User: The site on this fibronectin type-III domain-containing protein from Bifidobacterium is largely strand and loop, rich in serine, threonine and asparagine. How does a minibinder grip a surface whose polar groups can just as well bond to water?

Target: MTLIINHCAMPKGGVSVKTTNTTPSDITFTELTAGVKYHVSVVCYMYSTSGDNPRLRLTTNGSDSGLVASNGRVDYVFTAANTTHGILVGLNDCAVNLSKGLCVPQDQWQQLVSLGLTGNYFDGDTMPKD

Starting binder: MPRRPSTVVLLEGEILFDGRLVPFRITRRVGDDGRVSYTVTLYAPADDDDDDDDFAAFPPDEAERLFDLAAEELERRLRR

Modelled complex:
């Protein structure tokens, strides 16, 4: 396995978001290649607000996570149409913290799976970036 | 002609909370369907620490208070 580049740019402590509808987040995916499938993996913590049914959905370029109803790492795949994309956040009865984001080509994600690294966050400091 | 989404920053600032400054931003977005959303974003301090997939940047009660303080500041400015 060679270098794996994390294309997710986000504040290191993450971002906490509360919104009344769906909104773009401050998480961006950069240096993407159009036509390539990318795997997104991000830790989501839902801050329950006034409702009893906290849920979220993350969307990038028309592909989404599905409905997420529990805290933890959320995974989905999208195909890039541009050199940059981001996460569009839809929330129900919650605010959310998004942190420890990974965005890598799907074939490199499969390499991480084979090494047992998908359960643990790593950032650019632990994997060299070219 | 398709509707284009637009986003306006209503307020950016910092909340002094428990001796630390928490940056925040409030935006208003009109989506391609014409729906309006208001978003508060809080920026947590980095660190270090934890590999826990359940990590919250703020304790839940602090996060709730910080979101409220940001909204109150916007409301105060709109009343002026």
């Amino acid at each position: 396995m060679t270098l794996i580049i994390n294309h997710c740019a986000m504040p290191k402590g993450g971002v906490s978001v509360k919104t009344t509808n769906t909104t773009p987040s401050d998480i961006t995916f950069t240096e993407l290649t159009a036509g390539v499938k990318y795997h997104v993996s991000v830790v989501c913590y839902m801050y329950s607000t006034s409702g009893d049914n906290p849920r979220l959905r993350l969307t990038t370029n028309g592909s989404d996570s599905g409905l997420v109803a529990s805290n933890g790492r959320v995974d989905y795949v999208f195909t890039a149409a541009n050199t940059t994309h981001g996460i569009l956040v839809g929330l129900n009865d919650c605010a959310v913290n998004l942190s420890k984001g990974l965005c890598v080509p799907q074939d490199q994600w499969q390499q991480l799976v084979s090494l047992g690294l998908t359960g643990n966050y790593f950032d650019g400091d632990t994997m060299p970036k070219d | 002609m398709p509707r284009r989404p637009s986003t306006v920053v209503l307020l950016e600032g910092e909340i002094l909370f428990d001796g630390r400054l928490v940056p925040f931003r409030i935006t208003r977005r009109v989506g391609d369907d014409g729906r309006v959303s208001y978003t508060v974003t809080l920026y947590a301090p980095a660190d270090d620490d934890d590999d826990d997939d359940d990590f919250a940047a703020f304790p839940p009660d602090e996060a709730e208070r910080l979101f409220d303080l940001a909204a109150e500041e916007l409301e105060r400015r709109l009343r002026r």

Advisor: Every structure and binding outcome here comes from computation, not measurement. The binder's third strand pairs backbone to backbone with target S16, K18 and T20, while side chains from its strands, a loop and a helix cover the surrounding surface. Each mutant carries changes to the binder and is compared with the incumbent, the best design so far.

User: What does A46→G/F67→R do?

Advisor: Predicted binding is greatly reduced. In the starting binder, loop residue A46 touches target K12, and F67 on the helix lies against target S16, V17, K18 and A95. The mutant cannot be placed reliably. Burying a charge where the ring sat is a plausible cause, though glycine may also loosen the loop.

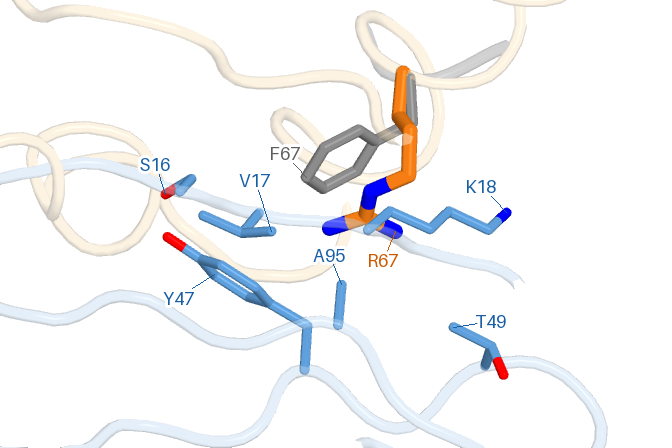
F67→R, with the mutant laid onto the earlier pose, shows the old side chain in gray, the new in orange, and target residues including S16, V17, K18 and A95 in blue. Dashes in these pictures mark polar contacts in a single prediction; the text follows the consensus of the predictions, so the two can differ.

User: And F55→M/F67→Y?

Advisor: This mutant is predicted to bind worse. The binder's loop residue F55 originally grazes the target around Y45 and S99. With no dependable pose, the new contacts are unknown, but tyrosine's hydroxyl may suit the F67 site poorly.

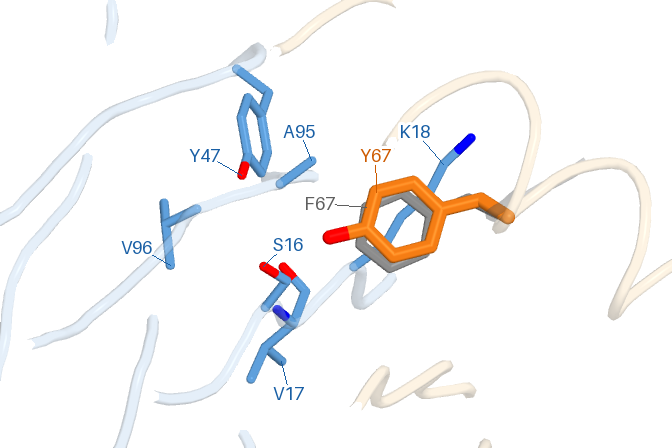
F67→Y is shown beside target S16, V17, K18 and A95.

User: What about R29→Y/D53→E?

Advisor: The predicted effect is large and positive, so this becomes the incumbent. On the binder's second strand, Y29 rests on target P24, as arginine did. In the loop, D53 touched target V43, whereas E53 finds no lasting partner. Aromatic rings stack well on proline, which could explain the gain, although the two changes are not separated.

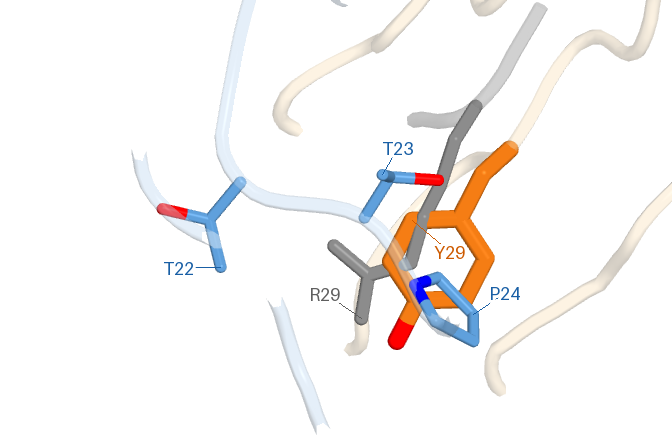
R29→Y is shown with target T22, T23 and P24.

User: How does R35→Y/S37→A fare?

Advisor: Predicted binding is improved, and both third-strand changes carry forward. R35 only brushed target N21, but Y35 covers target N21 and T22 and hydrogen-bonds to the latter's backbone. A37 gives up serine's bonds to that loop's backbone while staying against target N21. Tyrosine seems to take over the polar role while adding contact surface.

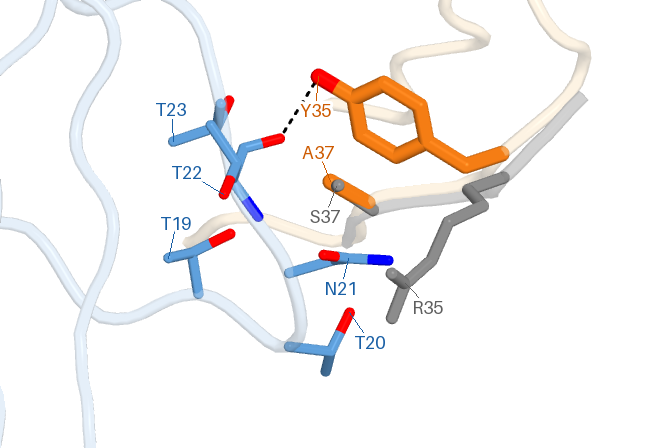
R35→Y and S37→A are shown along target T19 through T23.

User: What happens with Y38→K/V40→M?

Advisor: Predicted binding is essentially unchanged, and the incumbent stays. Both strand positions keep their backbone bonds, 38 to target T19 and T20, and 40 to target K18. Methionine also leans on that lysine, without evident benefit. Pairing through the backbone probably explains the tolerance.

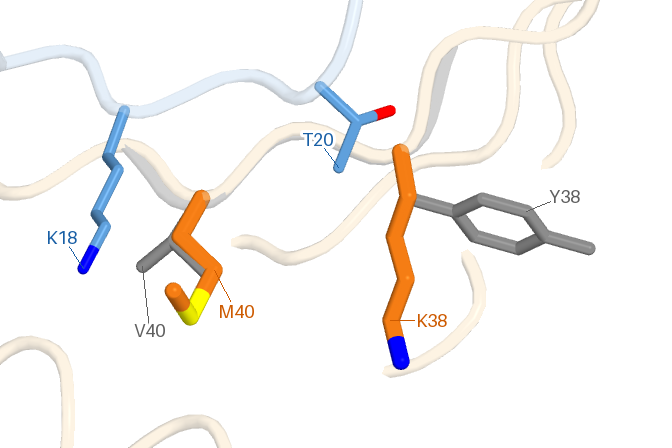
Y38→K and V40→M appear beside target K18 and T20.

User: And A37→N/F55→I?

Advisor: It scores far below the incumbent. N37 adds hydrogen bonds along target T19 through T22, but binder Y35 loses its hold on target T22, and binder Y38 its backbone bond to target T19. I55 also drops the contact that F55 makes with target S99 in the incumbent. The new bonds may not repay the cost of shedding water and disturbing neighbours.

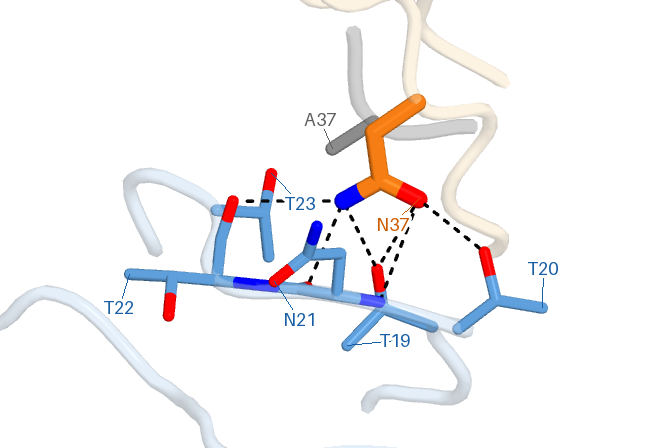
A37→N is shown with target T19 through T23.

User: What does E64→Q/L69→E do in the helix?

Advisor: The predicted effect is about neutral. Position 64 only skims target T49 as either residue, with glutamine also grazing target K18, and position 69 has no persistent contact before or after. Both appear peripheral.

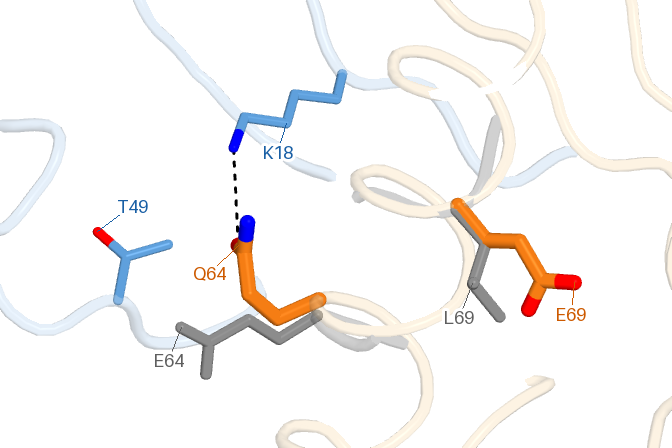
E64→Q and L69→E are drawn with target K18 and T49.

User: How about E53→I/E64→N?

Advisor: It scores about level with the incumbent, in which E53 now shares a backbone hydrogen bond with target G72. I53 loses that bond, while N64 gains one to the backbone of target S48. Either these offset each other or neither matters much.

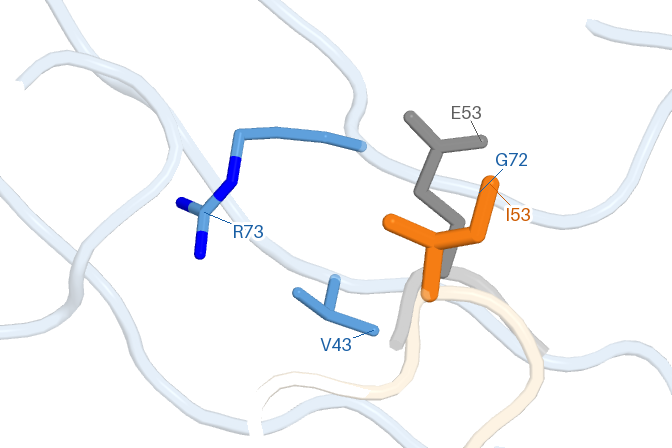
E53→I appears near target V43, G72 and R73.

User: What comes of Y29→L/T39→N?

Advisor: The pair is predicted to weaken binding greatly. L29 still meets target P24, but without a flat ring. On the binder's third strand, T39 both touched and hydrogen-bonded to target T19 and T23. N39 keeps target T23 and bonds to the backbone of target P24, but loses target T19. Threonine's compact pairing of methyl and hydroxyl may fit best here, though either change could be responsible.

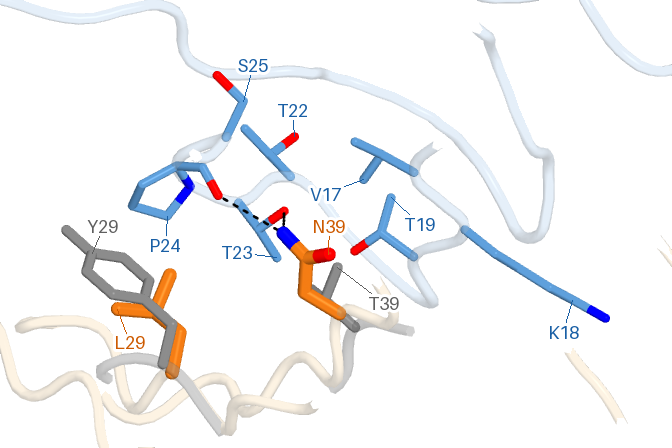
Y29→L and T39→N are shown with target T19, T23 and P24.

User: And V40→W/F55→Y?

Advisor: This mutant is predicted to bind much worse. W40 retains the backbone pairing and spreads over target K18 and T20, while position 55 shifts from target S99 to target Y45. Binder A56 loses target Y45 and binder F67 loses target A95, though new contacts form elsewhere. Since methionine is tolerated at 40, tryptophan's rigid bulk or the rearranged loop may be the cost.

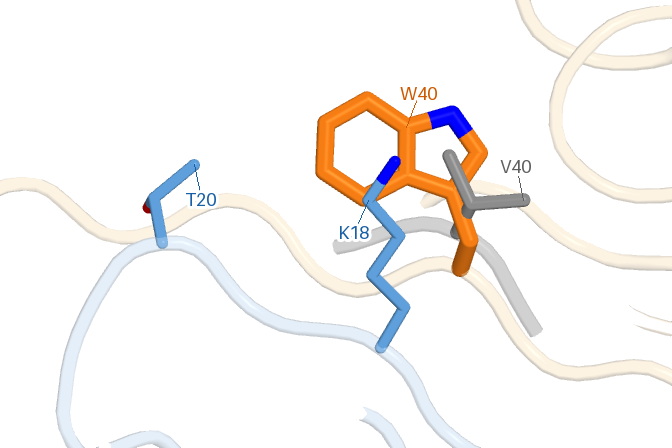
V40→W is drawn beside target K18 and T20.

User: What about D54→S/P60→M?

Advisor: Predicted binding stays about the same. S54 loses aspartate's faint contact with target Y45 and N71. In the helix, M60 reaches target S48, where proline only skirted target Y45 and Y47. The binder's loop gains some contacts and sheds others, apparently an even trade.

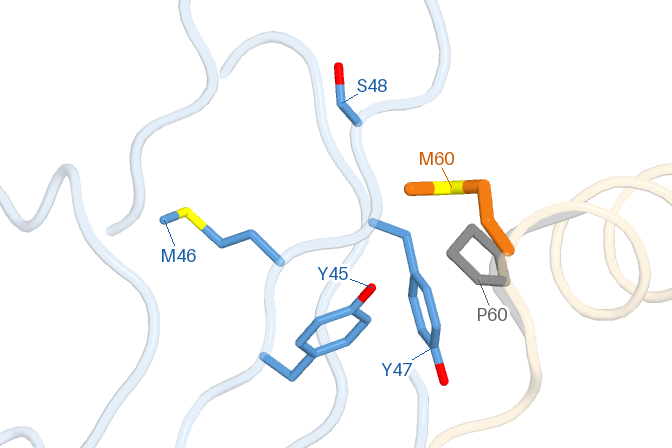
P60→M is shown with target Y45 through S48.

User: How does Y29→I/A37→Q compare?

Advisor: The predicted effect is strongly negative. I29 sits against target T23 instead of P24. Q37 bonds to the backbone of target T22, while binder Y35 loses that residue and binder Y38 loses its bond to target T19. The same losses accompany asparagine at 37, suggesting that larger residues crowd this spot, though removing the ring at 29 may contribute.

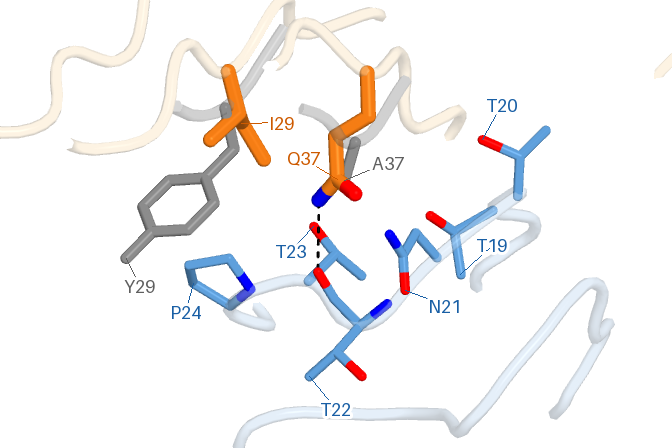
Y29→I and A37→Q appear along target T19 through P24.

User: What does T39→Y/F67→Y give?

Advisor: Predicted binding is sharply reduced. Y39 touches target V17, T19, T23 and P24 but lacks threonine's hydrogen bonds. Y67 bonds to target S16 and Y47 and the backbone of target V17 and K18, while losing close packing against target S16 and V17. One position trades polar bonds for bulk and the other packing for polar bonds, and either trade could be unfavorable.

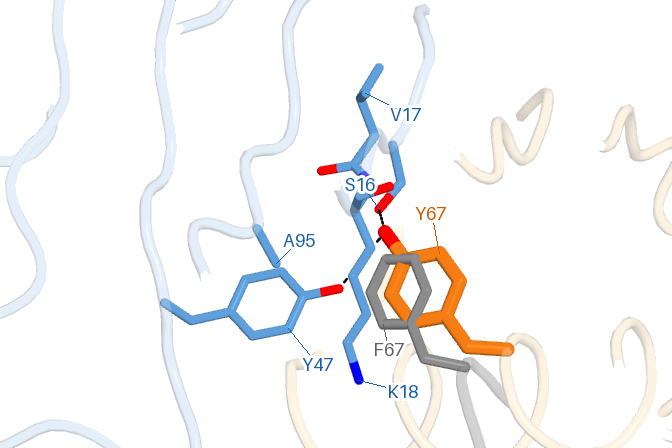
F67→Y is drawn among target S16, V17, K18, Y47 and A95.

User: And T41→N/F58→I?

Advisor: It scores below the incumbent. Strand position 41 stays against target V15 as either residue. In the loop, F58 lay on target S16, whereas I58 merely grazes target Y47. Losing that aromatic cover is a reasonable explanation, although asparagine may also be a poorer partner for valine.

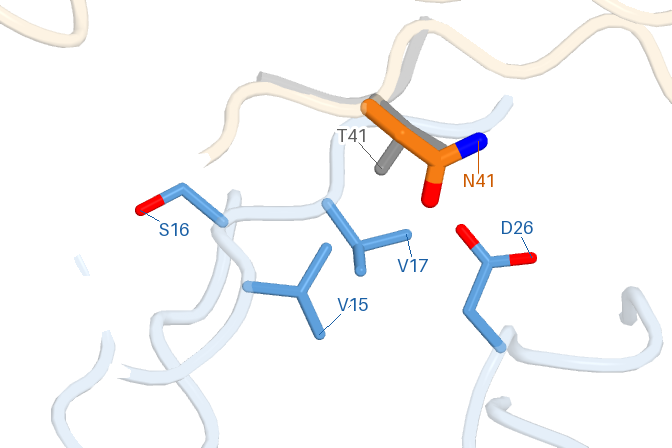
T41→N is shown near target V15, S16, V17 and D26.

User: What happens with D50→T/D54→L?

Advisor: Predicted binding is effectively unchanged. These loop aspartates make only glancing contacts, D50 with target K100 and D54 with target Y45 and N71, and neither replacement settles on the target. Their charges seem dispensable.

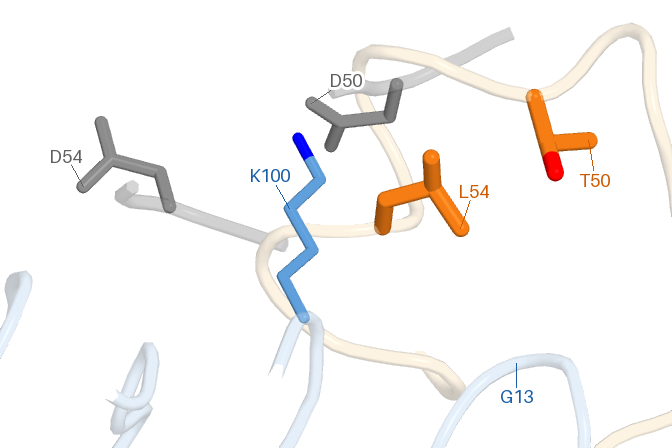
D50→T and D54→L are shown with target G13 and K100, the old binder laid onto the new pose.

User: How about R25→K/A37→M?

Advisor: This is predicted to weaken binding severely. In the incumbent, R25 on the second strand forms a salt bridge with target D26, and A37 tucks against target N21. The mutant yields no trustworthy pose. Methionine would fit the pattern of crowding at 37, but lysine, despite keeping the charge, may not reproduce arginine's reach and geometry.

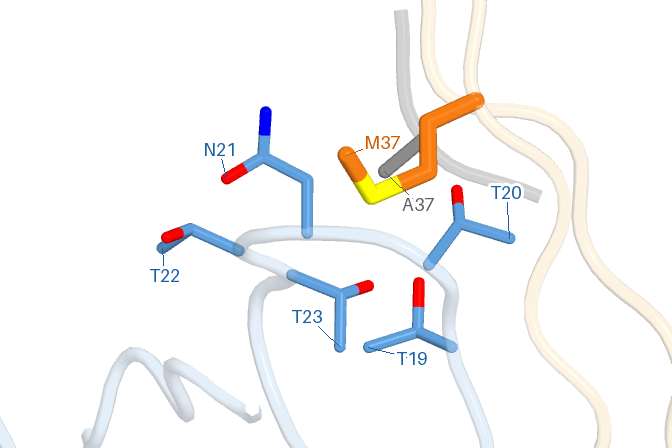
A37→M appears with target T19 through T23.

User: What does Y29→R/E53→Q do?

Advisor: The mutant is predicted to bind worse. R29 still contacts target P24, but binder Y35 comes away from target N21 and T22. Q53 loses the backbone bond to target G72. Because the isoleucine mutant loses that bond without a net penalty, position 29 is the likelier cause, and its ring may help seat Y35.

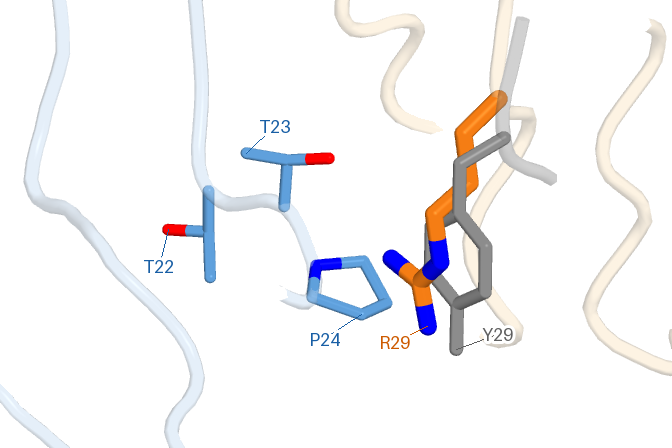
Y29→R is drawn beside target T22, T23 and P24.

User: And Y43→F/A56→L?

Advisor: It scores roughly the same as the incumbent. On the third strand, F43 still nestles against target P11, V15 and D26, losing the hydrogen bond to the aspartate. In the loop, L56 keeps target Y45 and adds target N97. The hydroxyl at 43 looks optional, unless leucine compensates for it.

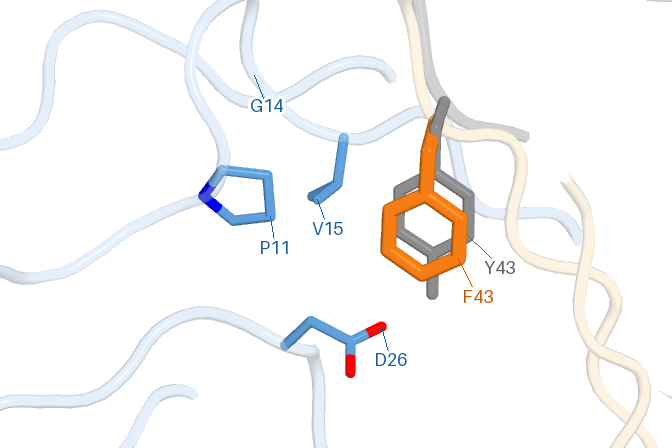
Y43→F is shown with target P11, G14, V15 and D26.

User: Which design is best overall?

Advisor: The incumbent carrying R29→Y/R35→Y/S37→A/D53→E, which is predicted to bind far better than the start and has a confidently modelled interface.

Its sequence: MPRRPSTVVLLEGEILFDGRLVPFRITRYVGDDGYVAYTVTLYAPADDDDDDEDFAAFPPDEAERLFDLAAEELERRLRR

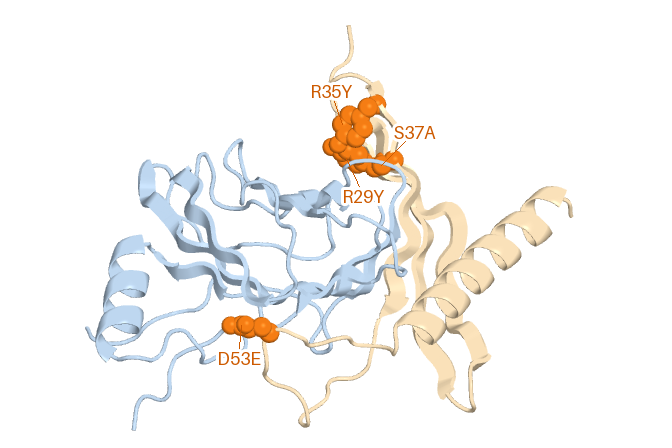
The whole final complex shows the target in pale blue and the binder in pale orange, with side chains that differ from the start as orange spheres.

User: What does this target want from a binder?

Advisor: The predictions favor a strand that pairs with target S16, K18 and T20 through the backbone of binder positions 42, 40 and 38, flanked by aromatic rings. Y29 lies on target P24, Y35 on target N21 and T22, tyrosine or phenylalanine at 43 on target P11 and V15, and F58 and F67 around target S16. They also favor a small residue at 37, threonine at 39 between target T19 and T23, and keeping F55 by target S99 and R25 opposite target D26. Since changes come in pairs, each individual preference is an inference.

Binder positions 50, 53, 54, 60, 64 and 69 tolerate the replacements tried. The predictions argue against enlarging 37 or 39, removing the ring at 29, or putting a charge or hydroxyl at 67. Even on this polar surface, they favor snug packing around the paired strand over extra hydrogen bonds that displace existing contacts.